Shaping a nanobody against a flavin reductase

A methionine, set in a loop just after a pair of glycines, offered a hydrophobic handle on our target, a flavin reductase family protein from Alphaproteobacteria.

The target sequence was: MTPELNSAFKAAMRRLAATVTVLSTTAENGSRHGMTATAVTSVSADPPAVLACVNRSAALHAQLGLGRRLCINLLHCSQQRLSEVFAGGMEGDIRFNEGDWLNNAEGVPYLADAQANIFCEIEALHAYGTHSVCIGRVTSAVCRADVAPLVYQDGTYMCTGPLVE

The starting nanobody was: DVQLVESGGGLVQPGGSLRLSCAASGFTFSSYDMGWFRQAPGKEREFIGGISASGGSTYYAVSVKGRFTISRDNSKNTLYLQMNSLRPEDTAVYYCAAIEYDIKYQEVTAYYWGQGTLVTVSS

The two are predicted to dock like this:
């Protein structure tokens, strides 16, 4: 890939606003893993399915696999700190001291006051370039009553608001 | 006229120690996270660790964790890498970089690069 194309591609993608999420899961040994992600979207309504793109060099990537469970935690706009804590490729359970983390009945960690929690079971994992595309069948979803997602656009965190006349 | 200049490379025996320095000029050093990369012969350049702009947080690749320590002195515009318990596989050209973690791709992006300093670990 040429430097010109790489620069143009990244410039274009900075204009694509995205809700900030933290992906969370439990390893087989019980340790908790989490990672900030923005490349998340719906795939299907029936069955309900989502995808997330995960860098193959990230520690969380090793925890992905068919039949494994994870939670996609959409962050509230007040939760920029959590995005920062789970960014950067750091490992360790100590990161889960930031925020109010609980476990569901199956032992999957989730953020109690997130904008939304989407629980899924991985049904496809396909490597492409630097990342894997992870498709999860949604098994449960919970939403916070107020709608104020954390957004990342052009390298900046922001909240959303209605269009102004 | 951005410059990052690494120094302190050389030949060292296995089990030895070496301290690298990176002198920065031409930009606001204290505003950037800084990182160290290395490139062994015939290999791609790999990120080995970084330090936040304030110096309050460090992070390391698994291959060097516990053996290498990154520090910075913002008053001197200088980044450091203390390498202990060196092994032959640590032989590489070491690069200083001004970096940012990009949450969109879950990866480190470098803005400015040094020219590199060679570290050879050999008996």
């Amino acid at each position: 890939m040429t430097p010109e194309l790489n620069s143009a591609f990244k410039a274009a993608m900075r204009r694509l606003a995205a809700t900030v999420t933290v992906l969370s899961t439990t390893a087989e040994n019980g340790s908790r893993h989490g990672m900030t992600a923005t490349a998340v979207t719906s795939v299907s309504a029936d069955p309900p399915a989502v995808l997330a793109c995960v860098n193959r060099s990230a520690a969380l990537h090793a925890q992905l696999g068919l039949g494994r469970r994870l939670c996609i935690n959409l962050l509230h706009c007040s939760q920029q700190r959590l995005s920062e804590v789970f960014a950067g490729g750091m490992e360790g359970d100590i990161r889960f001291n930031e925020g109010d983390w609980l476990n569901n009945a199956e032992g999957v960690p989730y953020l109690a006051d997130a904008q939304a929690n989407i629980f899924c079971e991985i049904e496809a994992l396909h490597a492409y370039g630097t990342h894997s595309v992870c498709i999860g069948r949604v098994t449960s979803a919970v939403c916070r009553a107020d709608v104020a997602p954390l957004v990342y656009q052009d390298g900046t965190y922001m909240c959303t608001g209605p269009l102004v006349e | 006229d951005v410059q990052l200049v690494e120094s302190g490379g050389g030949l060292v025996q296995p089990g030895g120690s070496l301290r690298l320095s990176c002198a920065a000029s031409g930009f606001t050093f204290s505003s950037y996270d800084m990182g160290w990369f290395r490139q062994a012969p015939g290999k791609e350049r790999e990120f080995i660790g970084g330090i936040s702009a304030s110096g309050g947080s460090t992070y390391y690749a698994v291959s060097v964790k516990g053996r290498f320590t990154i520090s910075r002195d913002n008053s001197k515009n200088t980044l450091y890498l203390q390498m202990n318990s060196l092994r032959p596989e640590d032989t590489a050209v070491y690069y200083c970089a001004a970096i940012e973690y990009d949450i969109k791709y879950q990866e480190v992006t470098a803005y400015y690069w040094g020219q590199g300093t060679l570290v050879t670990v050999s008996s």

Every structure and outcome here was computed, and none was measured. Numbering runs sequentially along each chain, without an antibody scheme.

That methionine, target Met90, lay against Tyr59 in the nanobody's CDR2, while CDR3 made most of the other contacts. Each mutant was compared with the baseline, the best design so far.

We began with T58Q, Y101F, Y105F and Q106D, and computed binding went down. Binder Gln106 had packed against target Met35 and hydrogen-bonded to the backbone of Cys53 and Asn55. A shorter, charged aspartate might not reach those partners, but the mutant could not be placed reliably, and any of its changes could have been responsible.

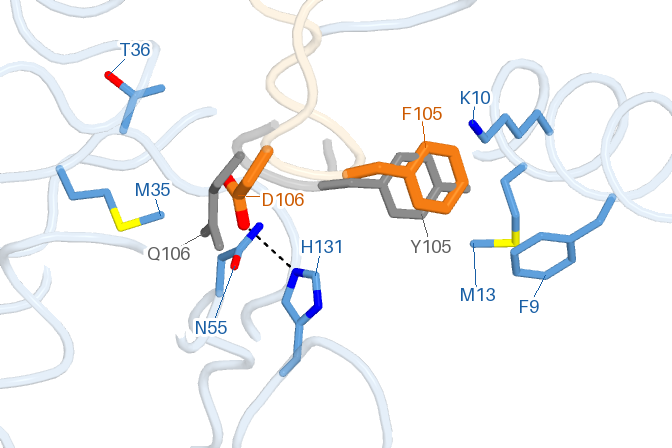
Q106D and Y105F near target Phe9, Met35 and Asn55, with old side chains gray, new ones orange and target residues blue. The close-ups each come from a single predicted structure, whose polar contacts are dashed; some don't hold up in repeat predictions, and the text doesn't count them.

Y101I with T109V left computed binding about the same. Binder Tyr101 had rested on target Ala87 and Gly88, which isoleucine only grazed, while position 109 made no lasting contact. Binder Tyr105 gained packing against target His131, perhaps offsetting the loss.

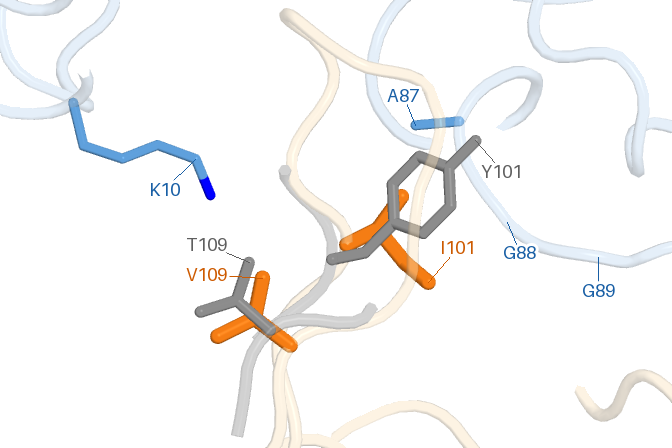
Y101I and T109V with target Lys10, Ala87, Gly88 and Gly89.

The mutant carrying S54G, I103L, Q106G and E107G was predicted to bind more weakly. Binder Ile103 had nestled among target Val20, Thr36, Thr38, Tyr152 and Tyr157, and binder Glu107 had formed a salt bridge with target Lys10. No dependable structure emerged, but removing the side chains at 106 and 107 plausibly cost polar contacts and loosened CDR3.

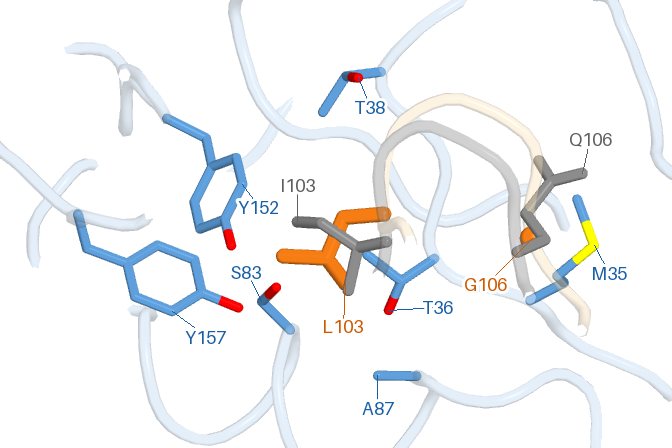
I103L and Q106G near target Met35, Thr36, Tyr152 and Tyr157.

A53S and K104E together made little difference to the prediction. Binder Lys104 had touched target Met13 and hydrogen-bonded to the Leu16 backbone, whereas glutamate leaned on target Tyr152, apparently an even trade. Binder Tyr105 again picked up target His131, and position 53 stayed uninvolved.

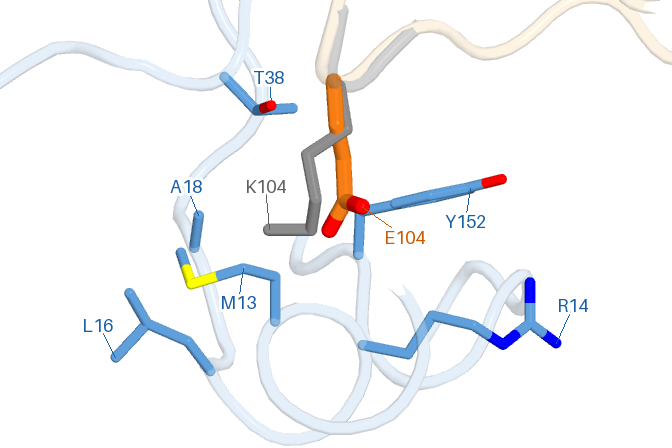
K104E among target Met13, Arg14, Leu16 and Tyr152.

With A110D alone, computed binding held level. Neither alanine nor aspartate at this CDR3 position kept hold of the target, although binder Tyr105 once more met target His131.

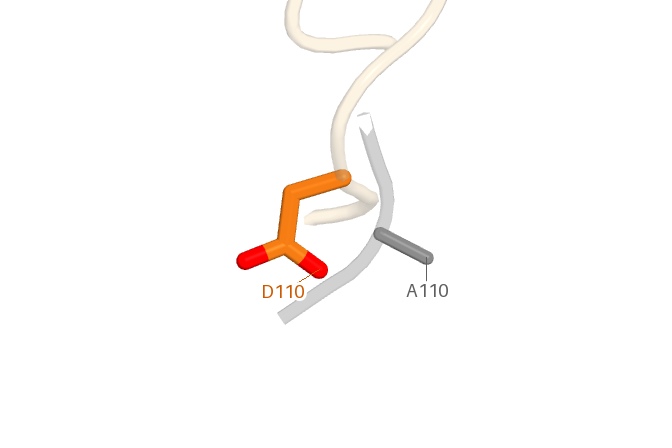
A110D, with no target residue close enough to draw.

The calculation favored the next combination, D33N, A53S, K104E and Y111E, which became the baseline. Binder Glu104 and Tyr105 reached target Tyr152 and His131 as before, Asn33 in CDR1 brushed target Met90, and binder position 111 had no steady partner. Since A53S and K104E had been neutral, the gain probably required D33N, Y111E or both.

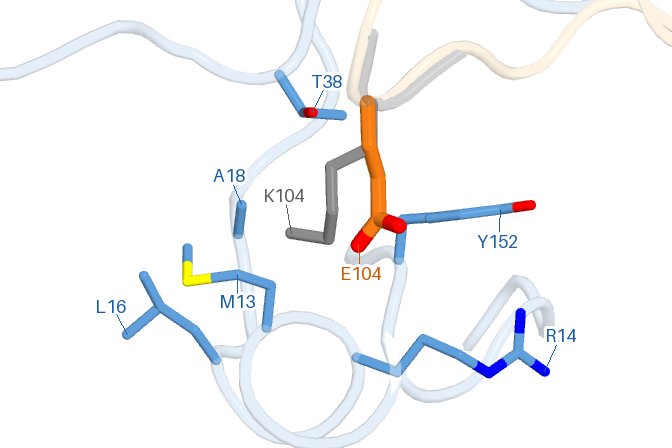
K104E beside target Met13, Leu16, Thr38 and Tyr152.

On adding E107G and V108I, computed binding fell steeply. Glycine could not keep the salt bridge from binder Glu107 to target Lys10, while binder Val108 had had no regular contact to lose. Without a trustworthy structure, the size of the fall went unexplained.

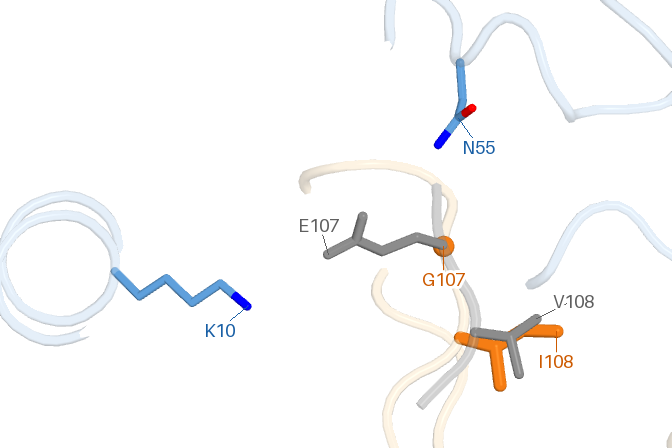
E107G and V108I with target Lys10 and Asn55.

E107G by itself was disfavored by the calculation. The salt bridge vanished, glycine merely skimmed target Asn55, and binder Tyr105 lost its packing on target Lys10. Binder Ile103 gained target Ala87, but in this pose holding the lysine seemed to matter more.

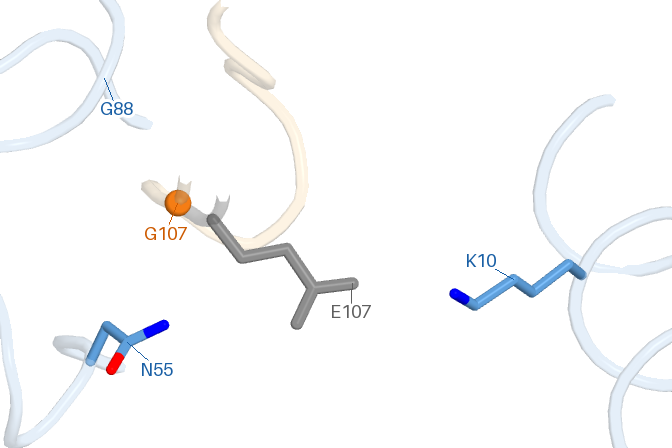
E107G near target Lys10, Asn55 and Gly88.

Pairing E107G with T109L also lowered computed binding. The mutant's placement was uncertain, but leucine at a previously idle CDR3 position evidently did not make up for losing the glutamate that had paired with target Lys10.

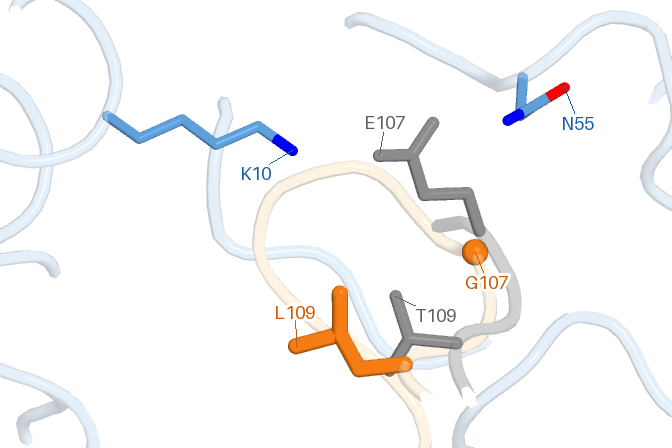
E107G and T109L beside target Lys10 and Asn55.

Y32F, in CDR1, was neither favored nor disfavored. Neither ring engaged the target consistently, so the hydroxyl appeared dispensable.

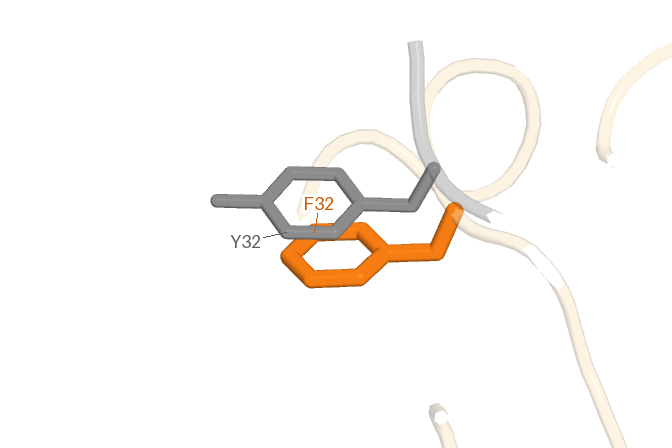
Y32F, with no target residue within drawing range.

Y105P was predicted to bind far more weakly. Binder Tyr105 had packed against target Phe9, Lys10 and His131, while its backbone hydrogen-bonded to target Asn55 and His131. Proline has no aromatic ring or backbone amide hydrogen, and it restricts the chain. It could have spoiled both kinds of contact, though no reliable pose confirmed this.

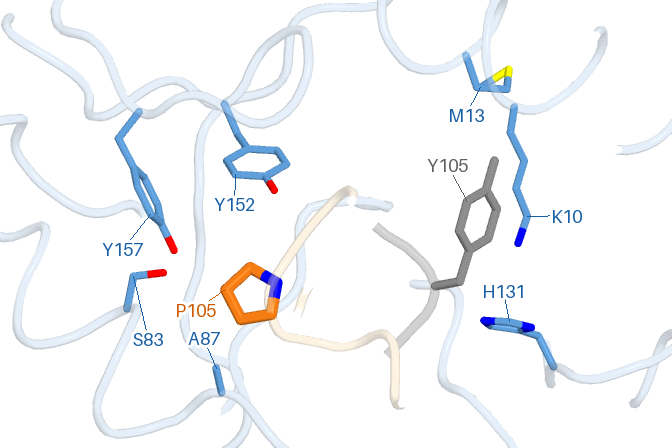
Y105P laid onto the earlier pose, near target Lys10, Met13 and His131.

Computed binding went down with G50V and T58N, both in CDR2. Binder Gly50 had lightly touched target Met90, and binder Thr58 had shared a backbone hydrogen bond with target Glu91. Valine may have crowded the methionine, but the geometry was unsettled and neither change was tried alone.

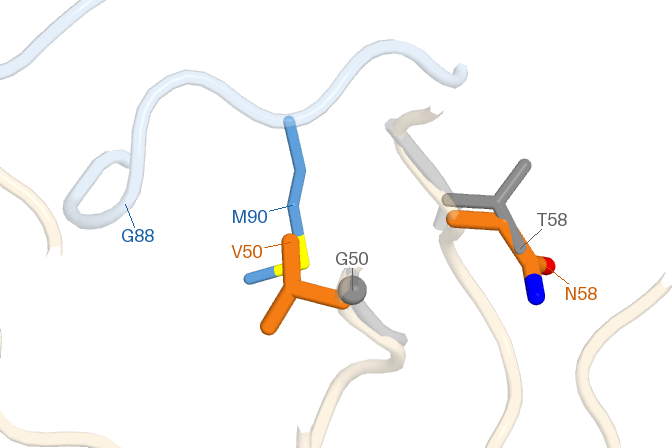
G50V and T58N near target Gly88 and Met90.

T109L with A110D was predicted to bind far more tightly, and both were carried forward. Neither CDR3 residue made steady contact with the target, yet the pose shifted. Binder Phe47 now packed against target Met90 and Ile94, and binder Ser52 against target Glu84. Binder Tyr59 left the methionine, and binder Lys65 lost its salt bridge to target Glu91. An indirect effect on loop shape seemed likely. Each change had appeared earlier without benefit, in other company or alone, so neither could take sole credit.

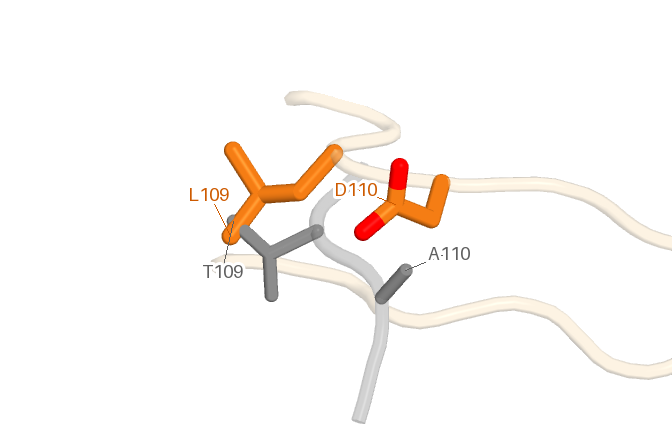
T109L and A110D, with no target residue near enough to show.

Against this new baseline, Y59I left computed binding essentially unchanged and was not kept. Binder Tyr59 had been lying on target Val85, Ile94, Arg95 and Glu98, and isoleucine exchanged Arg95 for Met90. Other contacts came and went, but an aliphatic side chain seemed to serve this patch as well as a ring.

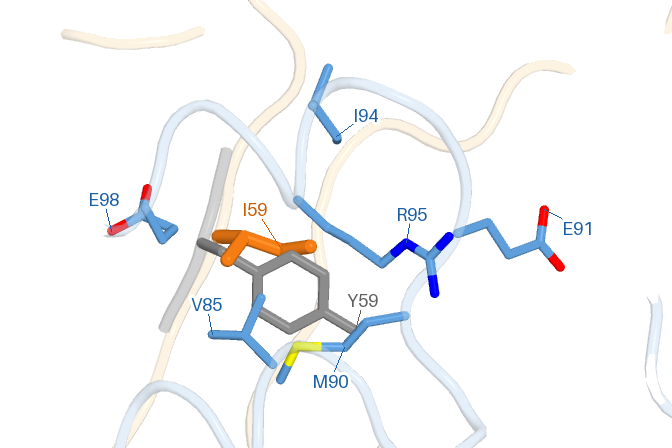
Y59I among target Val85, Met90, Ile94, Arg95 and Glu98.

E107G was then tried again, and computed binding went up, making this mutant the baseline. In the shifted pose, binder Glu107 had only grazed target Lys10 and Asn55, so there was no salt bridge left to lose. Glycine still brushed Asn55, and binder Asn33 replaced binder Tyr101 against target Gly88. Added flexibility may have helped once the charge had no firm partner.

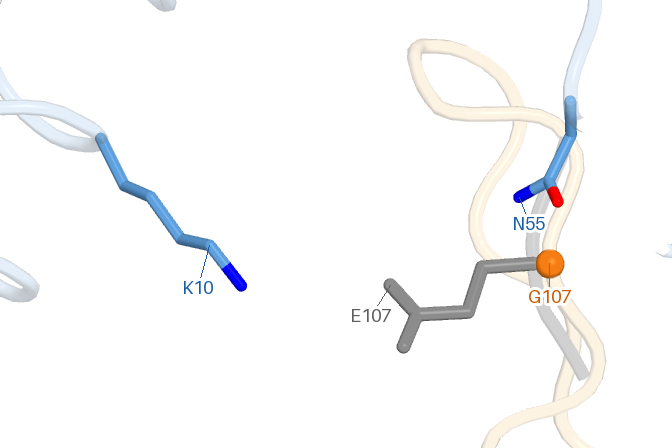
E107G with target Lys10 and Asn55.

The calculation strongly disfavored N33D, S53A, E104L and E111D. Binder Asn33 had hydrogen-bonded to the backbone of target Ala87 and Gly88, and aspartate cannot donate such bonds as an amide can. That was a plausible cause, but binder Glu104, resting on target Tyr152, was replaced too, and no convincing pose was found.

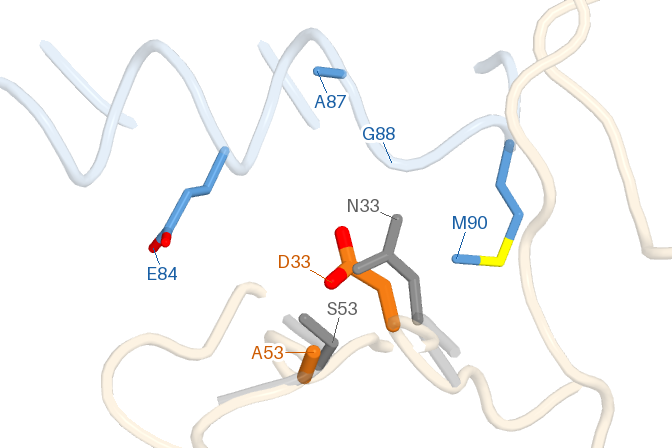
N33D and S53A laid onto the earlier pose, near target Glu84, Ala87, Gly88 and Met90.

With I99N, E104T, Y105N and G107D, computed binding dropped sharply. Binder position 99 lost its packing on target Gly89 and Met90, and threonine at 104 scarcely reached target Tyr152. Binder Asn105 kept the backbone hydrogen bonds but lost the ring's packing on target Phe9 and His131, while binder Asp107 only skimmed target Asn55. Binder Asn33 also let go of target Ala87 and Gly88. The cost was probably shared among these losses.

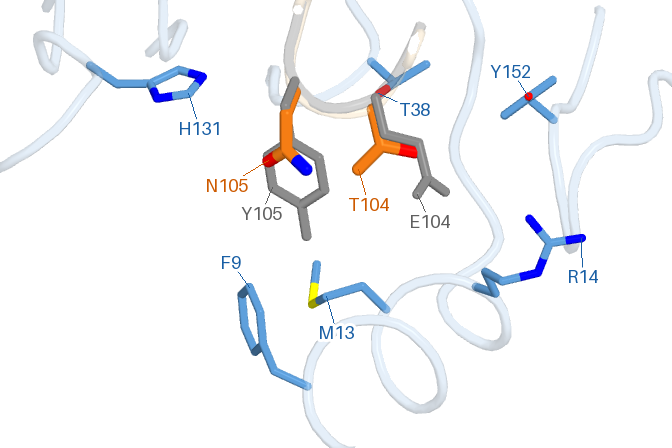
Y105N and E104T near target Phe9, Thr38, His131 and Tyr152.

The best design therefore carried D33N, A53S, K104E, E107G, T109L, A110D and Y111E. It was predicted to bind far more tightly than the start, with a confidently modelled interface.

Its sequence was: DVQLVESGGGLVQPGGSLRLSCAASGFTFSSYNMGWFRQAPGKEREFIGGISSSGGSTYYAVSVKGRFTISRDNSKNTLYLQMNSLRPEDTAVYYCAAIEYDIEYQGVLDEYWGQGTLVTVSS

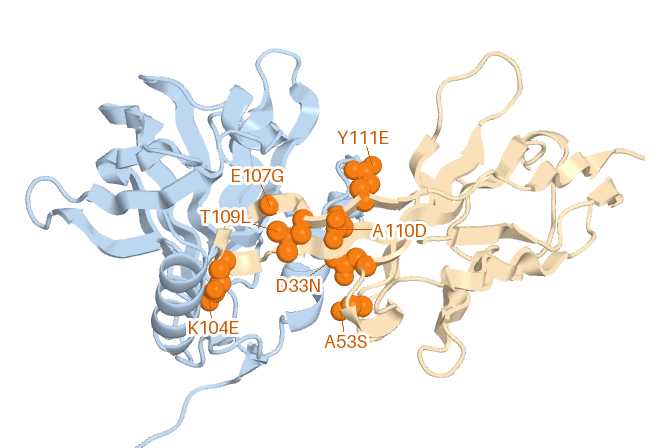
The final complex, with the target pale blue, the binder pale orange and the changed side chains as orange spheres.

In the end, the predictions favored a CDR3 with an aromatic residue at 105 against target Phe9 and His131, and a backbone free to hydrogen-bond there. They retained glutamine at 106 for the backbone of target Cys53 and Asn55, and isoleucine at 103 against target Tyr152 and Tyr157, although neither was varied alone. Around target Met90 they favored hydrophobic cover from binder Phe37, Phe47 and Ile99, with an amide at binder position 33 for the target backbone nearby. Binder position 59 accepted tyrosine or isoleucine, while binder Ser57 and Lys65 supplied polar partners for target Glu84 and Glu98.

Leucine at 109 with aspartate at 110 was favored without direct contact, and position 107 called for glutamate while it could pair with target Lys10, but glycine once it could not. The calculation argued most clearly against proline at 105 and, less certainly because the changes came in groups, against aspartate at 33, valine at 50, asparagine at 99 or 105, and shorter side chains at 106.